The target was a bacterial cupin domain protein.

Target sequence: MEETMNQELIEIKSCGEPGYHPLVYFGGWRVAFLNDTARFHLEQIREMQRHNTSDEVFLLIQGSCTLYVAAALESGIGEITAVELEPGRMYNVRKGVWHTHVTGPGAKIAIIEDADVSPDNSELISVDPRALYEAQNRENGGGAGNALPTQNGE

Starting nanobody (VHH), numbered sequentially along the chain: EVQLVESGGGLVQPGGSLRLSCAASGFDLSLYTMYWVRQAPGKGLEWVSEIGVRDGKTKYADSVEGRFTISRDNAKNTLYLQMNSLRPEDTAVYYCAKFDPYYWTRENRFGSRGQGTLVTVSS

Here is the predicted structure of the unmutated complex.
Amino acid sequence: MEETMNQELIEIKSCGEPGYHPLVYFGGWRVAFLNDTARFHLEQIREMQRHNTSDEVFLLIQGSCTLYVAAALESGIGEITAVELEPGRMYNVRKGVWHTHVTGPGAKIAIIEDADVSPDNSELISVDPRALYEAQNRENGGGAGNALPTQNGE
Amino acid sequence: EVQLVESGGGLVQPGGSLRLSCAASGFDLSLYTMYWVRQAPGKGLEWVSEIGVRDGKTKYADSVEGRFTISRDNAKNTLYLQMNSLRPEDTAVYYCAKFDPYYWTRENRFGSRGQGTLVTVSS
């Protein structure tokens, strides 16, 4: 009892370390924190990933995060869309969708996903960070991206 | 601090057996998908086997299926690879690895792999 008393009634987890940290598992899902680190900055991004057996939910807790998504095509990757996360909203990346993320200083995101995500059910594709920068500029500078997804209700 | 330390390699005759161990520290091995990979002389890394989170599925490369068995002991935080019916083509440095879905790249495998243990299968 002494070594597991808090975990017997309520499991309490936190992590402030940079990067991805799975914290809570139950059934077939897990919850992790994704904390800002240098490799999540735009100029460091070289790949997008997709999970072929499950969705993945992003929930911004603090700081800033841009989520990049694109359809999977037979020839590779579709047009990349940038989505700026807003606090209090859940963003569910659908199974098979190419994605990556760029965090700002101090960002923390909760990730909810299948516990069995692995290289066996996931893929990487190479991406030039300029493509992400251009997608972000369409959403910010052209007005179409930010105006279209979040203009009226968010 | 995350560490993975492989051991149990050595020289063995064709048809022989070895059991490799991978002692993990600094993280709970049961929370991650764990892998055995190997590198034969002059070749790249080859995926050998994986064991999923908790009591998840085990999977094997075609070249080792039926001969190798991956397992783990969560109380000892240790991963194992039982290798039976060894062949000369199994000669390689064997590594265990931890999957991190947000640091996973083809070129950048920071600190998630140990130093390896050499297995030599020779008559």
């Amino acid at each position: 009892m002494e070594e597991t008393m808090n975990q017997e009634l309520i499991e309490i987890k936190s992590c402030g370390e940079p990067g991805y940290h799975p914290l809570v598992y139950f059934g077939g899902w897990r919850v992790a924190f994704l904390n800002d680190t240098a490799r999540f900055h735009l100029e460091q991004i070289r790949e997008m990933q997709r999970h072929n057996t499950s969705d993945e939910v992003f929930l911004l807790i603090q700081g800033s995060c841009t989520l990049y998504v694109a359809a999977a095509l037979e020839s590779g990757i579709g047009e990349i869309t940038a989505v700026e996360l807003e606090p209090g909203r859940m963003y569910n990346v659908r199974k098979g969708v190419w994605h990556t993320h760029v965090t700002g200083p101090g960002a923390k995101i909760a990730i909810i996903e299948d516990a069995d995500v692995s290289p066996d059910n996931s893929e990487l594709i190479s991406v030039d960070p300029r493509a992400l920068y251009e997608a972000q500029n369409r959403e910010n500078g052209g007005g179409a991206g930010n105006a279209l997804p979040t203009q009226n209700g968010e | 601090e995350v560490q993975l330390v492989e051991s149990g390699g050595g020289l063995v005759q064709p048809g022989g057996s070895l059991r490799l161990s991978c002692a993990a520290s600094g993280f709970d091995l049961s929370l991650y998908t764990m892998y055995w990979v190997r590198q034969a002389p002059g070749k790249g890394l080859e995926w050998v086997s994986e064991i999923g989170v908790r009591d998840g599925k085990t999977k094997y490369a075609d070249s080792v299926e039926g001969r190798f068995t991956i397992s783990r002991d969560n109380a000892k935080n240790t991963l194992y690879l039982q290798m039976n019916s060894l062949r000369p083509e199994d000669t390689a440095v064997y590594y265990c690895a931890k999957f991190d879905p947000y640091y996973w790249t083809r070129e950048n495998r920071f600190g998630s792999r140990g130093q390896g243990t050499l297995v030599t299968v020779s008559s």

Every structure and outcome here was computed, and none has been confirmed by experiment.

The thing to know about round 1's edit, Y103D in the binder's CDR3, is that it greatly strengthened the predicted interaction. The original tyrosine had rested against R39, in a loop of the target. Aspartate kept that contact and added a salt bridge, pairing its negative charge with the positive arginine. Elsewhere, binder D100 settled against target Y20, while binder R54 lost its hydrogen bond to the backbone of target Y25. The gain could have come from the new charge, from removing a bulky ring, or from both. Y103D was carried forward, making this design the parent for the next edits.

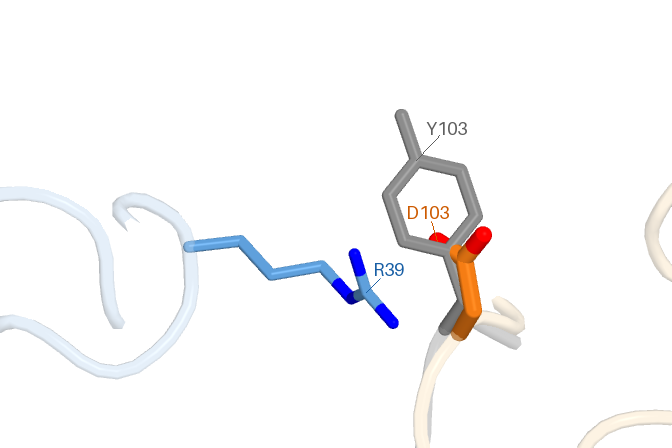
The binder's Y103D edit beside target R39, with the old side chain in gray, the new one in orange and the target residue in blue. Each close-up shows one of several predicted models, with close polar atoms joined by dashes; the discussion ignores those that don't recur across predictions.

Round 2 paired P101W with W104Y, both in CDR3, and predicted binding fell sharply from the parent's. Binder P101 had lain against target Y20 and made a backbone hydrogen bond to Q49. Binder W104 had also hydrogen-bonded to Q49 while covering target P119, S122, E123 and L124. Neither replacement could be placed reliably, so there were no new contacts to interpret. Losing proline's rigidity or tryptophan's broad surface might have unsettled the loop, but the pair could not show which. Both edits were dropped.

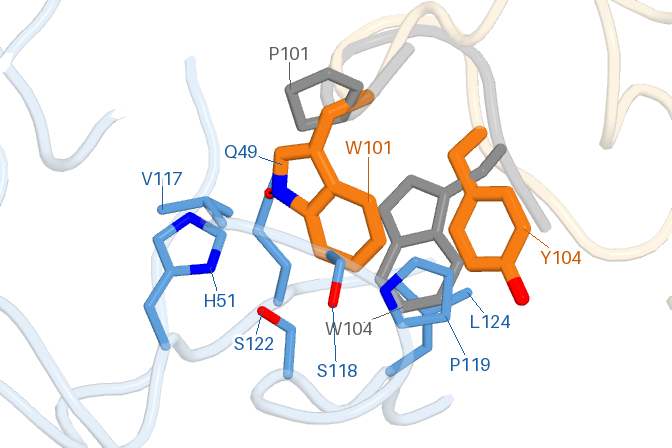
Binder edits P101W and W104Y, with target residues including Q49, P119, S122 and L124.

In round 3, G52K in CDR2 and Y102K in CDR3 were compared with the parent, and the prediction came out better. Glycine had made no lasting contact, whereas binder K52 reached a target loop, forming a hydrogen bond to S118 and a salt bridge with D120. Binder K59 also paired with D120.

Binder K102 kept the tyrosine's contacts with target Y20, L34, F40 and H101 and its backbone hydrogen bond to R39. It lost touch with target I111, but turned a hydrogen bond to E56 into a salt bridge. Lysine plausibly suited this pocket because its hydrocarbon stem could lie along the rings while its charged tip met the acid. Either edit might have driven the gain, and both joined the parent.

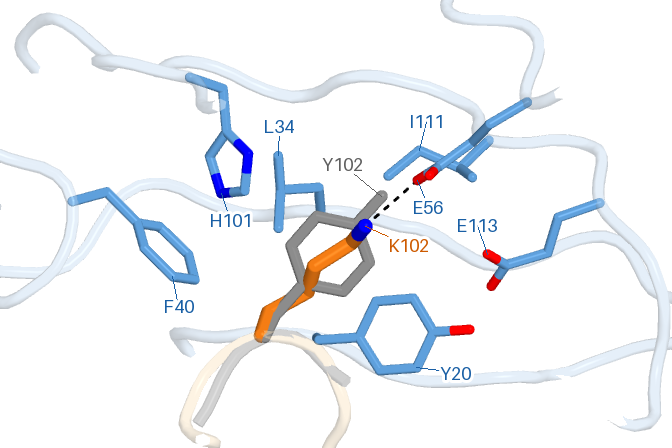
Binder edit Y102K among target Y20, L34, F40, E56, H101 and I111.

What stood out about round 4's edits, Y32W in CDR1 and K102R, was how severely they weakened the modelled interaction. Binder W32 kept the tyrosine's contact with target P22 and added Y20. Binder R102 retained the lysine's contacts, including the salt bridge with target E56, and gained a hydrogen bond to H101. Binder R54 traded a hydrogen bond to the backbone of target G27 for a salt bridge with D116. These contacts did not explain the drop, though either larger side chain might have strained the fit. The parent stayed as it was.

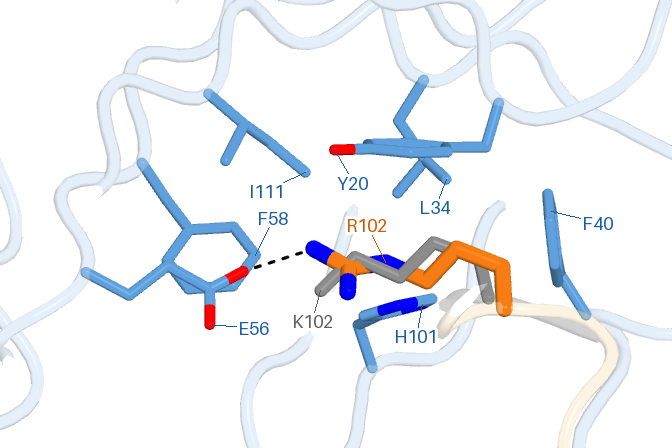
Binder edit K102R, surrounded by target residues including Y20, L34, F40, E56 and H101.

The round 5 variant carried K102W and W104Y, and its expected binding was greatly diminished. In the parent, K102 had paired with target E56, and W104 had spread across target Q49, P119 and S122 through L124. The prediction gave no trustworthy position for either new residue. Tryptophan could not supply lysine's charge and may have been too wide for the pocket. However, W104Y had also been part of round 2, so it might have contributed to both losses. Neither edit was kept.

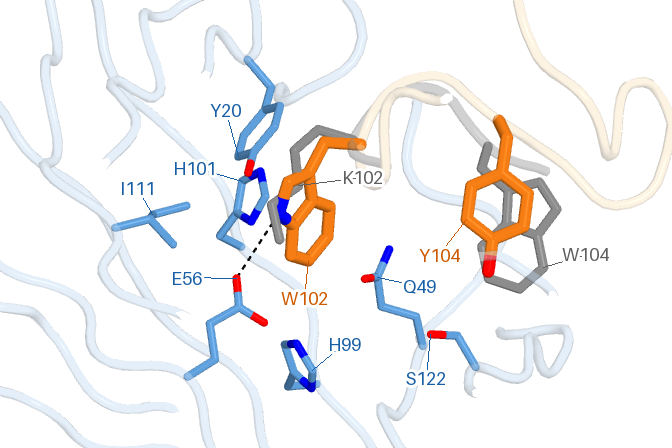
Binder edits K102W and W104Y, with target residues including Y20, Q49, E56, H101 and S122.

Round 6 set Y32R alone against the parent, and it was predicted to bind worse. The arginine still touched target P22 and added a hydrogen bond to the backbone of Y20. But binder L31 lost contact with P22, and binder K52 and K59 lost their salt bridges with target D120. Aromatic rings often stack well on proline, so a flexible, charged side chain may have been a poorer partner and shifted how the binder sat. Y32 stayed.

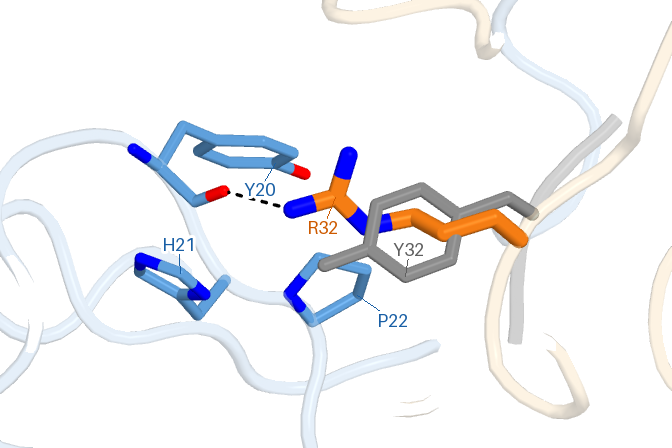
Binder edit Y32R next to target Y20, H21 and P22.

The main point about round 7's CDR3 edits, R106F and F110Y, is that they strengthened the computed interaction. Binder R106 had formed a salt bridge with target E47 and a hydrogen bond to S126. Phenylalanine gave those up, but lay against target E47, L124, I125 and S126 and made a backbone hydrogen bond to E47. A nonpolar ring may have suited the leucine and isoleucine of this strand better than a charged group did. Binder position 110 had no consistent target contact before or after, although an indirect contribution could not be excluded. Both edits were carried forward.

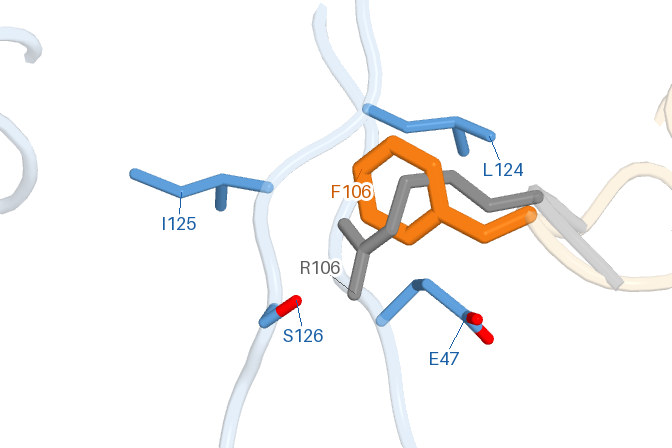
Binder edit R106F alongside target E47, L124, I125 and S126.

Round 8 introduced V53L in CDR2, and predicted binding declined. Valine had sat against target Y25, and leucine kept that contact while extending to target A115. Nothing was visibly lost, so the contacts left the result unexplained. Perhaps the shorter valine, which branches close to the backbone, fitted the space more comfortably. The parent kept V53.

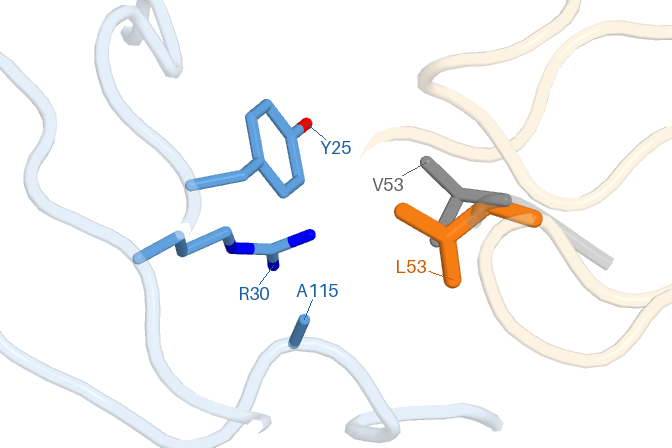
Binder edit V53L with target Y25, R30 and A115.

Relative to the parent, round 9's Y32Q came out worse in the prediction. Glutamine abandoned the tyrosine's contact with target P22 and hydrogen-bonded to target Y25 instead, while binder Y35 gained contact with target P119. As with arginine, a new hydrogen bond apparently could not make up for losing the ring against the proline. The edit was discarded.

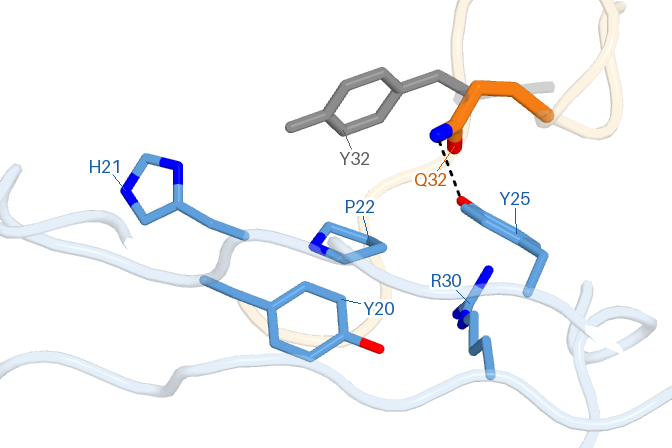
Binder edit Y32Q near target Y20, H21, P22, Y25 and R30.

The thing to note about round 10, which combined W104L and F106S, is that it left the predicted interaction far weaker. Of the tryptophan's broad footprint, binder L104 retained only target L124. Binder S106 merely grazed target E47 and L124, where phenylalanine had lain along the strand. Binder K52 also lost its bonds to target S118 and D120, though other binder residues picked up contacts with V117 and P119. Shrinking both aromatic side chains probably uncovered too much of this surface, and neither edit was retained.

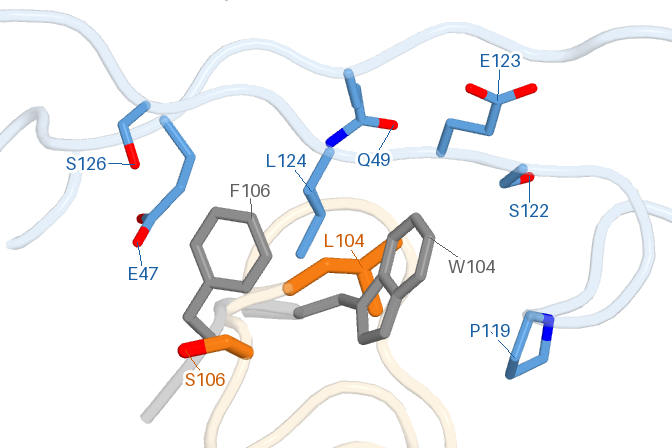
Binder edits W104L and F106S, with target residues including E47, Q49, P119, L124 and S126.

Round 11 brought L31M and Y32G into CDR1, and modelled binding diminished. Methionine behaved much like leucine, leaning on target Y25 and preserving the backbone hydrogen bond to it. Glycine, with no side chain to offer, lost target P22 and only brushed Y25. Given the earlier single edits at binder position 32, the missing tyrosine was the likelier cause, but L31M was not tested alone. The parent was unchanged.

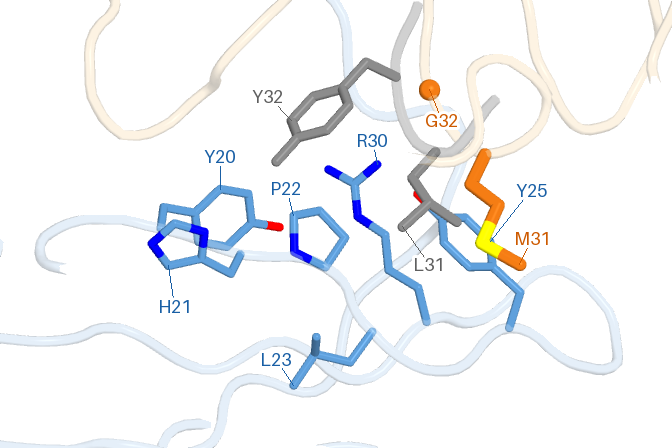
Binder edits L31M and Y32G, with target residues including Y20, P22 and Y25.

In round 12, D103Q was weighed against the parent and predicted to bind about equally well. Glutamine stayed against target R39 without the salt bridge. Elsewhere, binder K52 lost its bonds to target S118 and D120, binder W104 swapped packing for a hydrogen bond at target Q49, and binder Y110 reached target P119. This put round 1 in a different light: the negative charge appeared dispensable, at least in this parent, and replacing tyrosine with a smaller polar residue may have mattered more. With no clear gain, D103 remained.

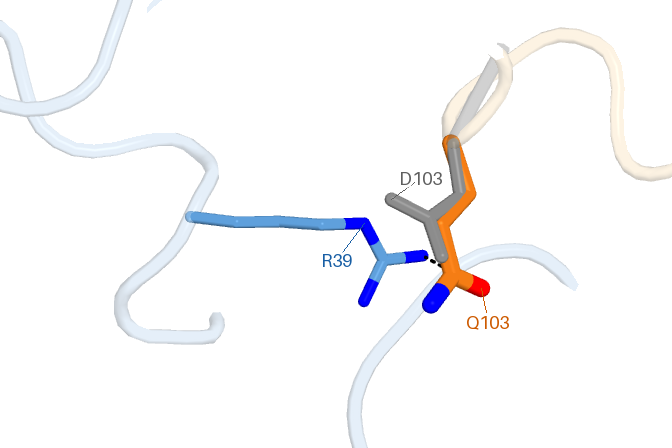
Binder edit D103Q beside target R39.

What mattered about round 13's lone edit, W104L, was that it greatly weakened the computed interaction. Leucine held on to target Q49 and L124 but no longer reached P119, S122 or E123. Its neighbors in the binder suffered too: P101 and F106 lost their backbone hydrogen bonds to target Q49 and E47, respectively. A new salt bridge from binder K102 to target E113 did not compensate. The tryptophan therefore seemed both to cover a wide patch and to hold the surrounding loop in place, and it stayed.

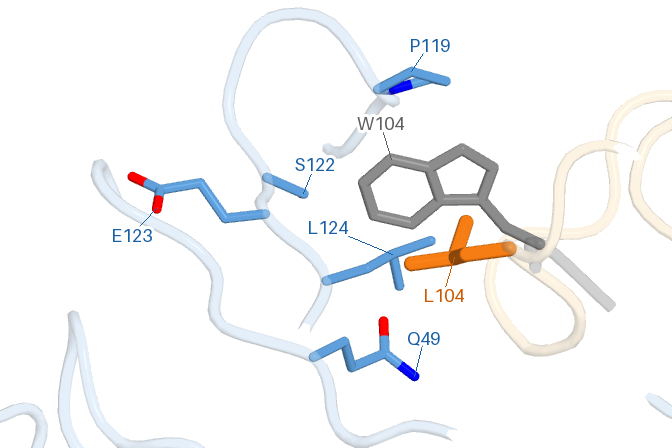
Binder edit W104L with target Q49, P119, S122, E123 and L124.

Round 14's variant had Y35A in CDR1 and R109E in CDR3, and its expected binding dropped steeply. Binder Y35 had only skimmed target P119, and alanine made no stable contact. Binder R109 had had no regular partner on the target, and glutamate just reached P119. Such small contact changes could not account for the loss. The tyrosine may have supported the binder's own loops, or the charge reversal may have been unfavorable near target D120. Both edits were set aside.

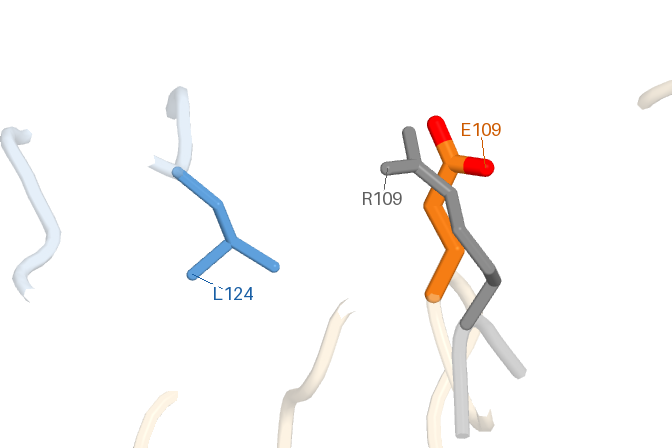
Binder edit R109E, shown with target L124.

Round 15 put the CDR3 edits D100L and K102Q up against the parent, and predicted binding was worse. Binder L100 kept the contact with target Y20 and added P22, but lost the aspartate's salt bridge with R39. Binder Q102 occupied the same pocket as lysine, with a hydrogen bond to target E56 replacing the salt bridge. Extra packing appeared at target V117 and P119. The lost charge pairs were a plausible cause, though their shares could not be separated, and neither edit was kept.

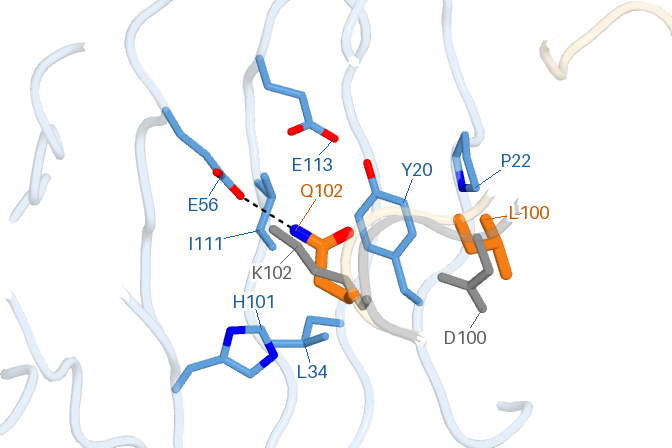
Binder edits D100L and K102Q, with target residues including Y20, P22, L34, E56 and H101.

The best design overall was the one from round 7, carrying G52K, Y102K, Y103D, R106F and F110Y. It was predicted to bind far better than the starting nanobody, with moderate confidence in the modelled interface.

Final sequence: EVQLVESGGGLVQPGGSLRLSCAASGFDLSLYTMYWVRQAPGKGLEWVSEIKVRDGKTKYADSVEGRFTISRDNAKNTLYLQMNSLRPEDTAVYYCAKFDPKDWTFENRYGSRGQGTLVTVSS

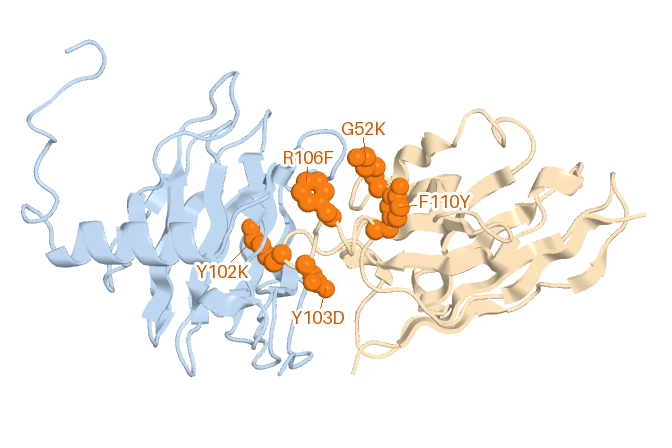
The whole final complex, with the target in pale blue, the binder in pale orange and the side chains that differ from the start as orange spheres.

Against this target, the predictions favored an interface carried mainly by CDR3. The clearest preference was for tryptophan at binder position 104, spanning target Q49, P119 and S122 through L124. The best design also placed phenylalanine at 106 along the target's L124 to S126 strand, lysine at 102 in the pocket containing target E56, and aspartate at 100 against target R39, although evidence for these came only from paired edits. At binder position 103, a modest polar side chain sufficed, whether aspartate or glutamine.

Outside CDR3, the predictions favored tyrosine at binder position 32 against target P22 and a compact valine at 53 against target Y25. Lysine at 52 complemented target D120, but its own contribution was uncertain. The changes to avoid were shrinking binder W104, replacing Y32 with a flexible polar residue and lengthening V53. Pairs that put bulkier residues at 101 or 102 also fared badly, as did Y35A with R109E. Throughout, an added contact was no guarantee of better predicted binding, and side chains whose size and shape matched the target's surface seemed to count for more.